# Stepwise substitution of an antibody Fv against a molybdopterin synthase subunit

The target is a bacterial molybdopterin synthase sulfur carrier subunit.

Target sequence: MAVTVYIPTPFRRATGNRDRVTVAADDVGSLLDTLEQSYATLRGLVRNEHGEVHHHVNIFVNSEGIDALQGLKTPLQDGDEVTIIPALAGGGP

Starting Fv, numbered sequentially along the heavy (H:) and light (L:) chains, with unprefixed residues belonging to the target: VH: EVQLQQSGPELVQPGASVKISCKTSGYTFTLLNMHWVKQSHGKSLEWIGGINPANGRTSYKQSFKDKATLTVDKSSSTAYMELNSLTSEDSAVYYCATSFLDYWGQGTLVTVSA VL: DILLTQSPAILSVSPGERVSFSCRASQSAKNLFHWFQQRINGSPRLLIEYIAFLESGIPSRFSGSGSGTDFTLTINSVESEDIADYYCQQDKGGKYTFGSGTKLEIK

The predicted pose of the binder on its target:
Amino acid sequence: MAVTVYIPTPFRRATGNRDRVTVAADDVGSLLDTLEQSYATLRGLVRNEHGEVHHHVNIFVNSEGIDALQGLKTPLQDGDEVTIIPALAGGGP
Amino acid sequence: EVQLQQSGPELVQPGASVKISCKTSGYTFTLLNMHWVKQSHGKSLEWIGGINPANGRTSYKQSFKDKATLTVDKSSSTAYMELNSLTSEDSAVYYCATSFLDYWGQGTLVTVSA
Amino acid sequence: DILLTQSPAILSVSPGERVSFSCRASQSAKNLFHWFQQRINGSPRLLIEYIAFLESGIPSRFSGSGSGTDFTLTINSVESEDIADYYCQQDKGGKYTFGSGTKLEIK
């Protein structure tokens, strides 16, 4: 499935200053695997060494947080939009 | 460079319909949703709805479900919004904008005359 | 439905002053909160995404902060080019809501 991943400003250096990346993936977990393989500087920023998403990183599929979906097993369809938002100074839930 | 070019101003009579176009360039049309936003004179922005160009699926604000119809033409990389049964309350500037609202068209003024 | 309440409706300041724009959301949507600028006769322009991240090309005098339902846009030292309307926006479940706007005037 071809999906668009929006890269907000804090991660943009890790993706060569690209704001959007197209990824072929069937679920969120495989999407992250592909991103981390393509952009080595993302390793450790989104997930810990055990493959768990960091507490202060939010991942959205079509503006729905994956915690309200199926987590890393959330399925993806063509044209889905994924956003990965890191923890911020001054920001938070 | 991403560009969204909207069709020109419309002067229409009450009860008529209007179809606004938003022609895109500088990105792959099917990879981003297109959103439509209404701005009446002196008022805030109001989201109308969005469309996924890859599959044509739409989402609408409830108040616009019977007012607006969103479509796309993949071959021309153009999004459309049709407004039906126009009243003076539909007089506004209408914008198209890409997903994440980082690229906007120039706006299309629709005036519904008495 | 989400309601975004912006205050004040108008800010009038001298060049070089610091200004803050307030926005309160009726419901939290985590980080899906943004700020827009609209100059006279212009289209809306994204300034700050996800509470605090400056969009590319936006001057560093702009900053955003907040959490939960209370959010602030700040211009550290206002310039004449900053005359505009400023809108907050929240995305909840793919549905967008805009605030009523705050007009910035420069004396």
């Amino acid at each position: 499935m071809a999906v668009t991943v929006y890269i907000p400003t804090p991660f943009r250096r890790a993706t060569g200053n690209r704001d959007r990346v197209t990824v072929a993936a069937d679920d969120v977990g495989s999407l992250l695997d592909t991103l981390e393989q393509s952009y080595a500087t993302l390793r450790g920023l989104v997930r810990n060494e055990h493959g768990e998403v960091h507490h202060h990183v939010n991942i959205f599929v079509n503006s729905e947080g994956i915690d309200a979906l199926q987590g890393l097993k959330t399925p993806l369809q063509d044209g889905d939009e994924v956003t990965i938002i890191p923890a911020l100074a001054g920001g938070g839930p | 460079e991403v560009q969204l070019q909207q069709s020109g101003p419309e002067l229409v009579q009450p009860g008529a319909s209007v179809k606004i176009s938003c022609k895109t360039s500088g990105y792959t049309f099917t990879l981003l949703n297109m959103h439509w936003v209404k701005q009446s004179h002196g008022k805030s922005l109001e989201w109308i709805g969005g469309i996924n160009p890859a599959n044509g699926r739409t989402s609408y604000k409830q108040s616009f479900k019977d007012k607006a119809t969103l479509t796309v033409d993949k071959s021309s990389s153009t999004a459309y919004m049709e407004l039906n049964s126009l009243t003076s309350e539909d007089s506004a500037v209408y914008y198209c904008a890409t997903s994440f609202l980082d690229y906007w068209g120039q706006g299309t003024l629709v005036t519904v005359s008495a | 439905d989400i309601l975004l309440t912006q205050s004040p409706a108008i800010l009038s300041v001298s060049p070089g002053e610091r200004v803050s724009f307030s926005c309160r959301a009726s419901q939290s949507a985590k980080n899906l909160f943004h700020w827009f600028q609209q100059r006279i006769n212009g289209s809306p322009r994204l300034l700050i995404e996800y509470i605090a991240f400056l969009e590319s090309g936006i001057p560093s005098r702009f900053s955003g902060s907040g959490s939960g339902t209370d959010f602030t846009l700040t211009i550290n030292s206002v310039e004449s080019e900053d005359i505009a309307d400023y809108y907050c926006q929240q995305d909840k479940g793919g549905k967008y809501t805009f605030g009523s706007g705050t007009k910035l005037e420069i004396k």

Every structure and binding outcome here is a computed prediction, not a measurement.

## 1. H:Phe100 and L:Gly93

With H:Phe100 to Met and L:Gly93 to Asn, the Fv is predicted to perform worse than the starting design. The CDR-H3 phenylalanine rests against Tyr6 and Glu81, while the CDR-L3 glycine only grazes Asn62, Ser63 and Glu64. The variant cannot be placed reliably, so lost aromatic packing is only one possible cause.

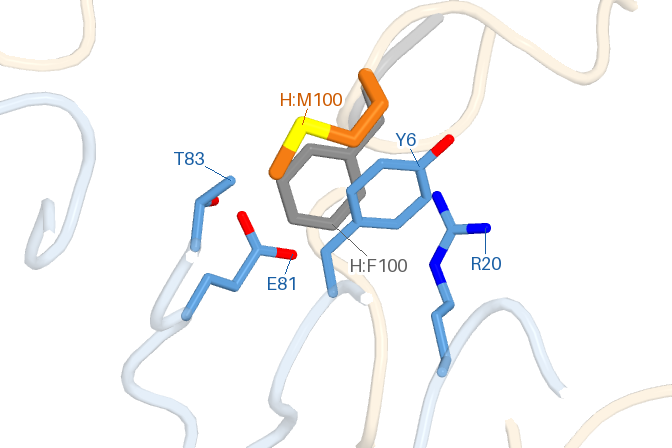
H:Phe100 to Met beside Tyr6 and Glu81, with the old side chain gray, the new one orange and target residues blue. Here and below, any dashes link polar atoms that lie close in one sampled model; the text follows the consensus of the predictions, so the two can differ.

## 2. L:Tyr50 and L:Ser56

L:Tyr50 to Thr with L:Ser56 to Ile brings a large predicted regression. In CDR-L2, the tyrosine covers Tyr6, Pro8, Thr83 and Ile85, whereas the serine merely brushes Arg12. No dependable pose emerges, but threonine is probably too small to cover that largely nonpolar patch.

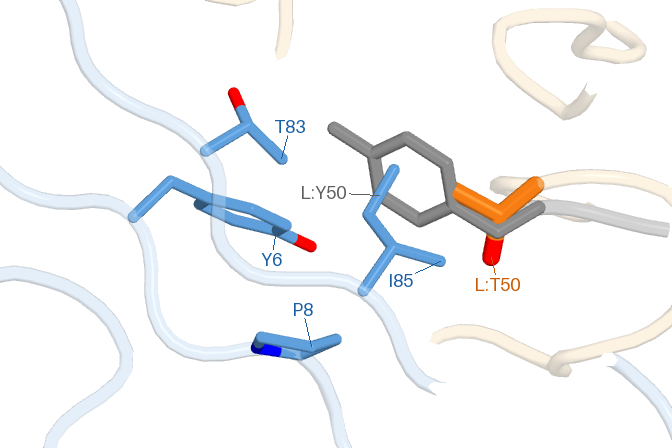
L:Tyr50 to Thr near Tyr6, Pro8, Thr83 and Ile85.

## 3. H:Phe100 and L:Phe53

H:Phe100 to Leu and L:Phe53 to Ser leave the predicted hold on the target far looser. Two rings go at once: one against Tyr6 and Glu81, the other, in CDR-L2, against Pro10, Pro86 and Leu88. The resulting binding mode is uncertain, and either loss could be responsible.

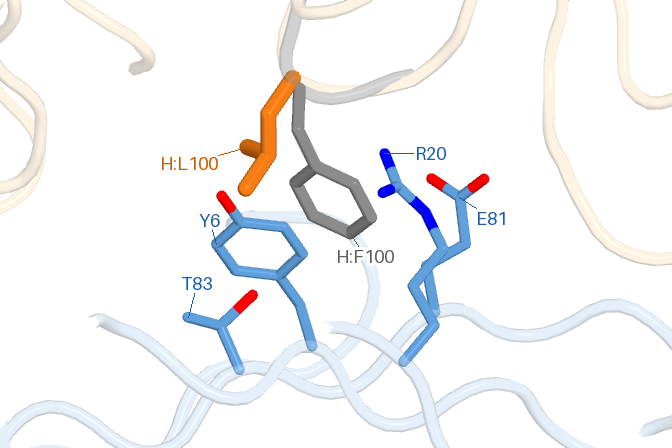
H:Phe100 to Leu, laid onto the earlier pose, near Tyr6 and Glu81.

## 4. H:Leu31 and L:Leu32

The variant with H:Leu31 to Asp and L:Leu32 to Pro roughly ties on predicted affinity and is not adopted. In CDR-H1, aspartate keeps the backbone hydrogen bond to Thr4 but loses the packing on Thr22. In CDR-L1, proline meets Phe60 and Ser63 as leucine does, suggesting that another compact nonpolar residue can serve. Nearby, L:Asn31 loses its contacts while L:Tyr50 gains a hydrogen bond to Thr83.

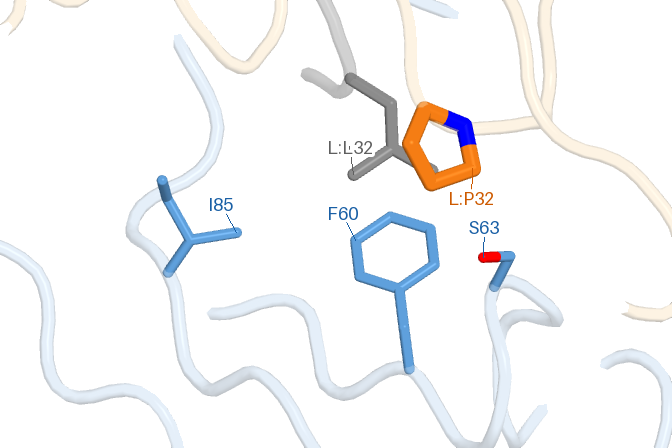
L:Leu32 to Pro beside Phe60, Ser63 and Ile85.

## 5. L:Phe53 and L:Gly94

With L:Phe53 to Ile and L:Gly94 to Leu, the Fv is expected to perform far worse, and no reliable complex is obtained. Isoleucine may not reproduce the flat ring's fit against Pro10, Pro86 and Leu88. Alternatively, leucine may strain CDR-L3, where the glycine just skims Asn62 and Ser63.

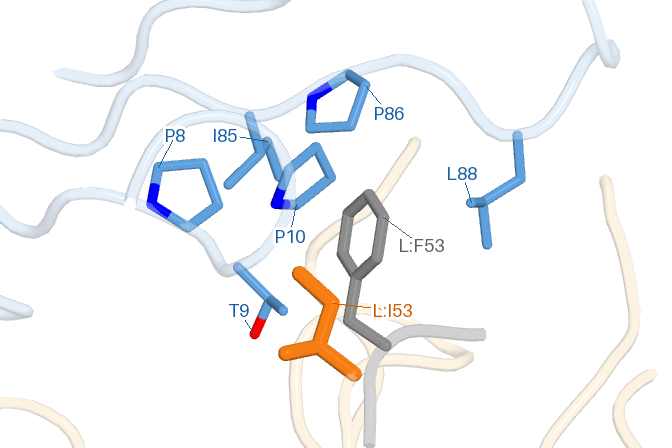
L:Phe53 to Ile near Pro10, Pro86 and Leu88.

## 6. L:Leu32 and L:Gly93

L:Leu32 to Asn together with L:Gly93 to Thr produces a steep predicted decline. A polar amide replaces the leucine lying on Phe60 and Ser63, and a branched residue replaces a flexible glycine at the interface edge. Either could hurt, and the pose is too uncertain to interpret.

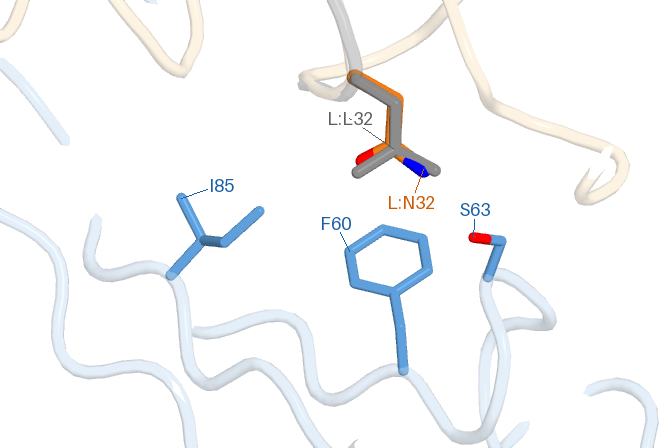
L:Leu32 to Asn, laid onto the earlier pose, near Phe60 and Ser63.

## 7. H:Asn33, H:Asn52, H:Ser99 and L:Tyr50

Combining H:Asn33 to Gly, H:Asn52 to Ala, H:Ser99 to Gly and L:Tyr50 to Arg greatly loosens the predicted hold. H:Asn33 and H:Ser99 both hydrogen-bond to Glu81, while H:Asn52 lies marginally against Asp78 and Gly79. The variant strips away these polar side chains and puts a charge where L:Tyr50 covers nonpolar surface. Without a trustworthy pose, the effects remain entangled.

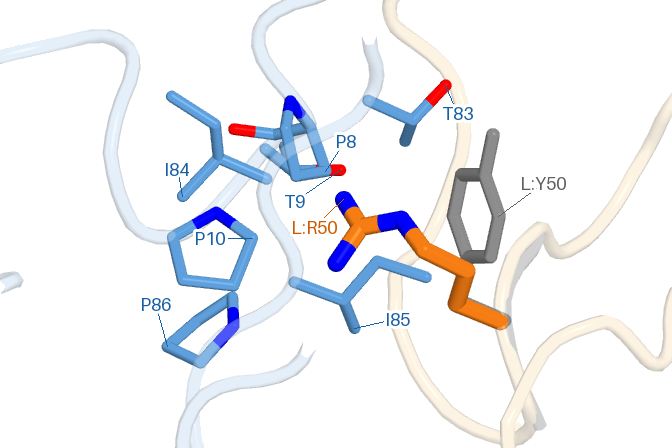
L:Tyr50 to Arg, laid onto the earlier pose, near Pro8, Thr83 and Ile85.

## 8. H:Leu32

The H:Leu32 to Gln variant wins on predicted affinity and becomes the best design so far. This CDR-H1 leucine only packs against Arg20. Glutamine preserves that contact and adds a hydrogen bond, so the gain from this lone substitution probably reflects giving the arginine a polar partner.

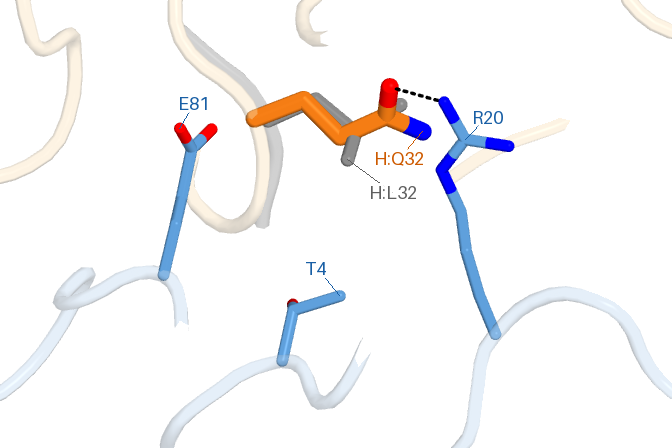
H:Leu32 to Gln near Thr4, Arg20 and Glu81.

## 9. H:Ser99

The H:Ser99 to Phe form is predicted to perform far worse than the best design so far. The CDR-H3 serine hydrogen-bonds to Glu81 and, through its backbone, to Arg20. The variant has no credible pose. Phenylalanine lacks the hydroxyl and is probably too bulky for this polar site.

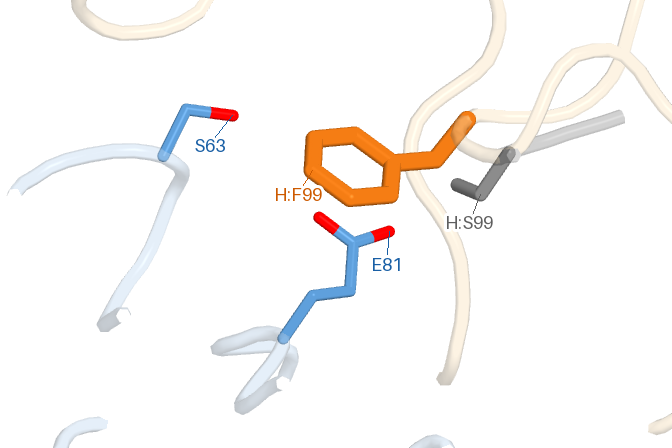
H:Ser99 to Phe near Ser63 and Glu81.

## 10. L:Asn31 and L:Glu55

L:Asn31 to Ile with L:Glu55 to Ala is a predicted improvement, and both are carried forward. In CDR-L1, isoleucine gives up asparagine's hydrogen bond to Asn58 but extends its packing from Ile85 to Asn58 and Phe60. Alanine drops a marginal contact with Tyr6, and L:Glu49 loses its bond to the Thr9 backbone. Broader nonpolar contact may outweigh the lost bonds, although removing the charge could also contribute.

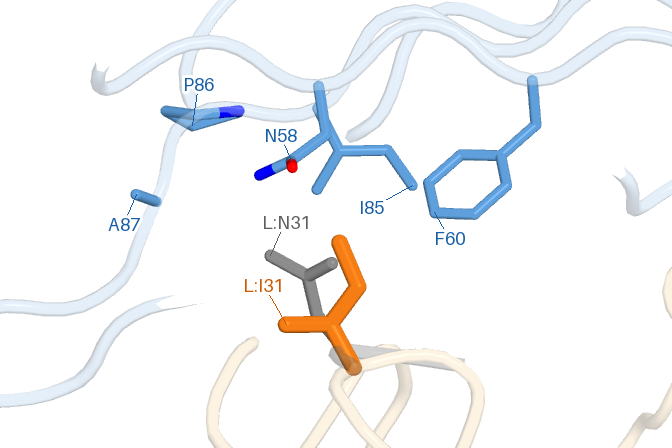
L:Asn31 to Ile beside Asn58, Phe60 and Ile85.

## 11. H:Leu31 and L:Ile31

H:Leu31 to His and L:Ile31 to Gln tighten the predicted hold, and both are retained. Histidine keeps the backbone bond to Thr4 and the packing on Thr22, and adds a hydrogen bond to that threonine. Glutamine leaves Phe60 but bonds to Asn58 and the Pro86 backbone while lying against Ile85 and Leu88. Both new residues combine packing with hydrogen bonding, so they may share the credit.

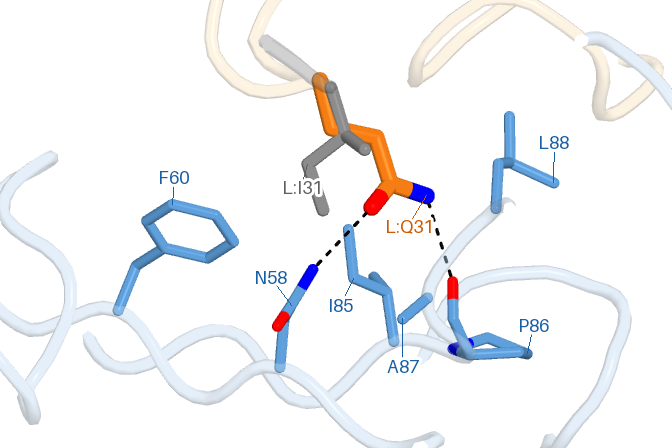
L:Ile31 to Gln among Asn58, Ile85, Pro86 and Leu88.

## 12. H:His31 and H:Asn33

The variant with H:His31 to Leu and H:Asn33 to Arg about ties on predicted affinity, leaving the best design so far unchanged. Leucine forfeits the hydrogen bond to Thr22 but picks up packing on Ala2. Arginine preserves asparagine's contacts with Glu81 and extends to hydrogen-bond with Asn62. A loss and a gain may cancel, or both substitutions may be neutral.

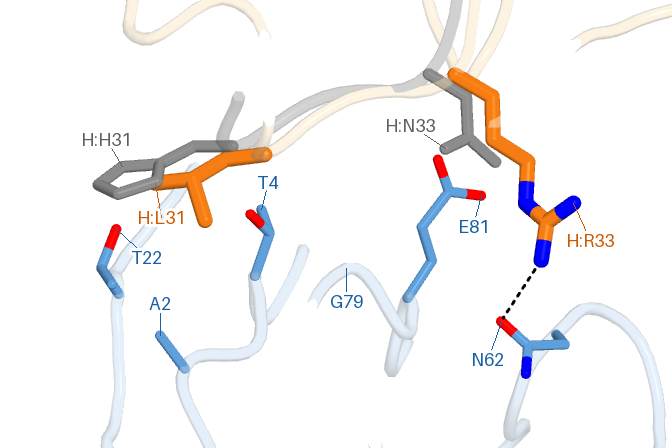
H:His31 to Leu and H:Asn33 to Arg near Ala2, Thr22, Asn62 and Glu81.

## 13. L:Leu32

The form carrying only L:Leu32 to Asn is predicted to perform far worse. Asparagine still meets Phe60 but loses Ser63, and neighbouring L:Gln31 no longer packs on Ile85 or Leu88. New heavy-chain hydrogen bonds to Glu81 and Asp78 do not compensate. A nonpolar residue here appears to seat CDR-L1, which would also fit steps 4 and 6.

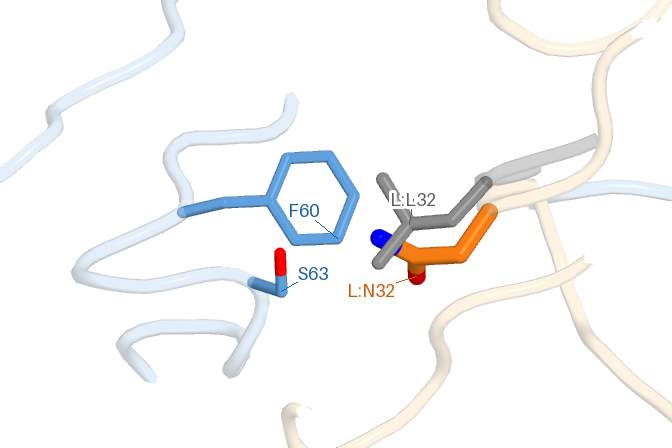
L:Leu32 to Asn beside Phe60 and Ser63.

## 14. H:Asp102, L:Leu32, L:Leu54 and L:Ser56

H:Asp102 to Asn, L:Leu32 to Phe, L:Leu54 to Arg and L:Ser56 to Thr amount to a large predicted regression, with no reliable pose. The aspartate's salt bridge to Arg20 is removed, and phenylalanine may be too large for the space beside Phe60. L:Leu54 bonds to Thr9 through its backbone, and L:Ser56 scarcely reaches Arg12. No single cause can be assigned.

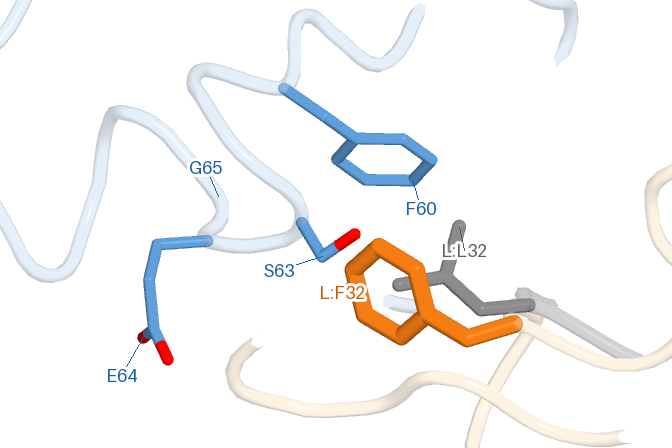
L:Leu32 to Phe near Phe60, Ser63 and Glu64.

## 15. L:Gln31, L:Tyr50, L:Phe53 and L:Ser56

L:Gln31 to Glu, L:Tyr50 to Met, L:Phe53 to Tyr and L:Ser56 to Trp loosen the predicted hold. Glutamate keeps Asn58 and Ile85 but loses Leu88 and, lacking a side-chain donor, the bond to the Pro86 backbone. Methionine loses Pro8 and Thr83, tyrosine retains only Pro10, and tryptophan finds no lasting contact. This thinner coverage probably outweighs new contacts with Phe60, Thr9 and Ser63.

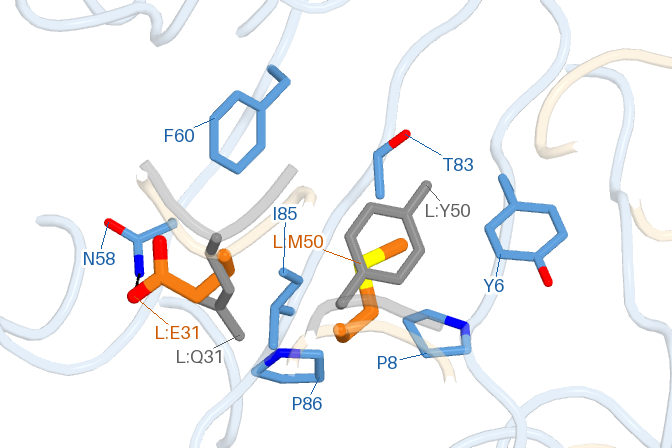
L:Gln31 to Glu and L:Tyr50 to Met near Tyr6, Asn58, Ile85 and Pro86.

## 16. H:Gln32 and L:Gln31

The variant with H:Gln32 to Leu and L:Gln31 to Asn loses heavily on predicted affinity. Leucine cannot hydrogen-bond to Arg20, reversing step 8. Asparagine, one methylene shorter than glutamine, keeps Asn58 and Ile85 but misses Pro86 and Leu88, and L:Ile51 also leaves Leu88. Reach therefore seems to matter at L:31, although both reversions probably contribute.

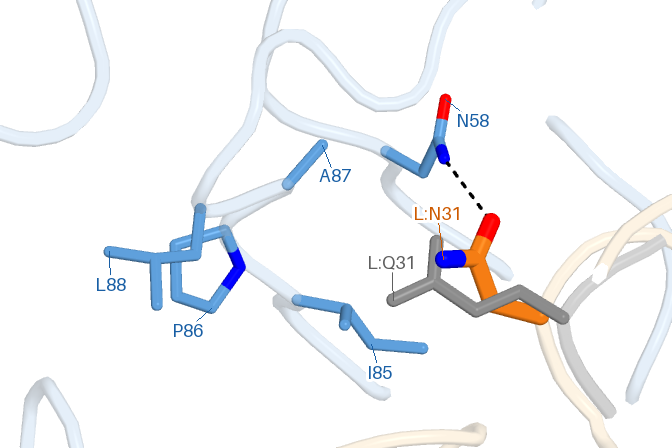
L:Gln31 to Asn near Asn58, Ile85, Pro86 and Leu88.

## 17. H:Asn33, H:Leu101, H:Asp102 and L:Lys95

With H:Asn33 to Arg, H:Leu101 to Phe, H:Asp102 to Ser and L:Lys95 to Arg, the Fv is predicted to perform better, and all four are kept. H:Arg33 replaces a backbone bond to Glu81 with a salt bridge and hydrogen-bonds to Asn62 and the Gly79 backbone. H:Ser102 trades the salt bridge to Arg20 for a hydrogen bond, removing a like charge near Asp19. The other two positions make no persistent target contact. Better charge matching is a plausible explanation, though no substitution is isolated.

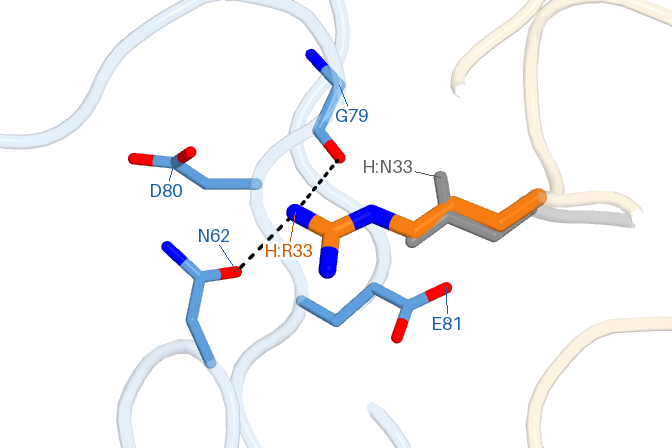
H:Asn33 to Arg near Asn62, Gly79 and Glu81.

## 18. H:Arg33, H:Ser102, L:Gln31 and L:Asp91

H:Arg33 to Ser, H:Ser102 to Arg, L:Gln31 to Glu and L:Asp91 to Gly cause a large predicted regression. H:Ser33 makes only a hydrogen bond to Glu81. H:Arg102 pairs with Asp19 but brings positive charge against Arg20, which loses its contacts with H:Gln32. L:Glu31 gives up Pro86, Leu88 and Gly91, and L:Gly91 cannot keep the aspartate's bond to Ser63. The damage is probably spread across both chains.

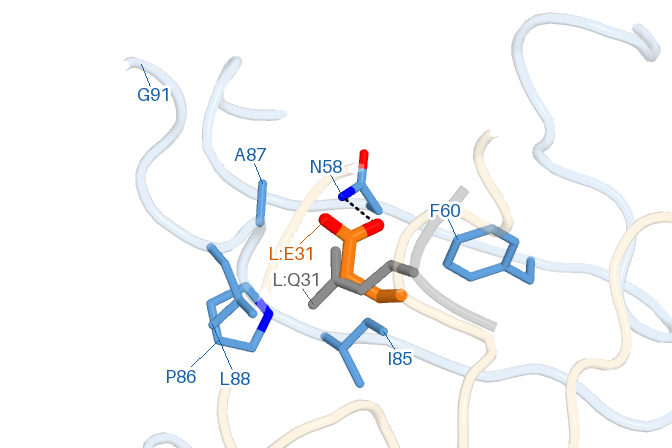
L:Gln31 to Glu near Asn58, Pro86, Leu88 and Gly91.

## The best design and what the target favors

The best design overall comes from step 17 and is predicted to bind far better than the start, with a confidently modelled interface. It carries H:His31, H:Gln32, H:Arg33, H:Phe101, H:Ser102, L:Gln31, L:Ala55 and L:Arg95.

Final sequence: VH: EVQLQQSGPELVQPGASVKISCKTSGYTFTHQRMHWVKQSHGKSLEWIGGINPANGRTSYKQSFKDKATLTVDKSSSTAYMELNSLTSEDSAVYYCATSFFSYWGQGTLVTVSA VL: DILLTQSPAILSVSPGERVSFSCRASQSAKQLFHWFQQRINGSPRLLIEYIAFLASGIPSRFSGSGSGTDFTLTINSVESEDIADYYCQQDKGGRYTFGSGTKLEIK

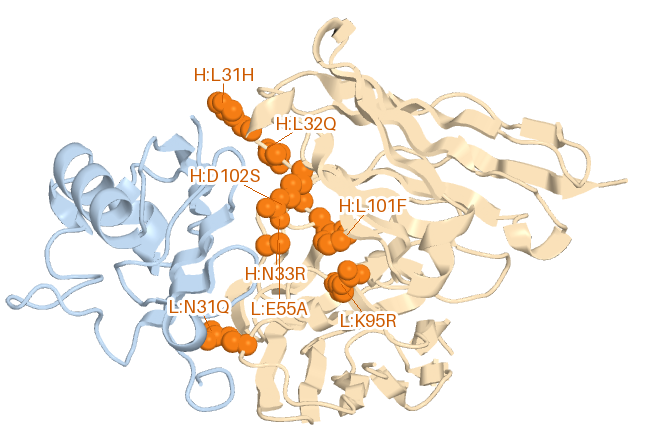
The final complex, with the target pale blue, the binder pale orange and side chains that differ from the start as orange spheres.

On the heavy chain, the predictions favor polar partners for the target's polar and charged residues: glutamine at H:32 and serine at H:102 for Arg20, arginine at H:33 and a small hydroxyl at H:99 for Glu81, and histidine at H:31 for Thr22. H:31 appears relatively tolerant, with its backbone bond to Thr4 surviving each replacement.

The more nonpolar surface from Tyr6 and Pro8 to Ile85, Pro86 and Leu88 favors the original rings of H:Phe100, L:Tyr50 and L:Phe53. Every variant replacing one is predicted to bind worse, although each also carries other substitutions. Phe60 favors a compact nonpolar residue at L:32, and L:31 is best served by a long, neutral amide bridging Asn58 and the Pro86 backbone.

The clearest things to avoid are a bulky ring at H:99 and asparagine at L:32, each tested alone. Combined substitutions also argue, less firmly, against glutamate or the shorter asparagine at L:31, positive charge beside Arg20, and replacing the CDR-L3 glycines L:Gly93 and L:Gly94.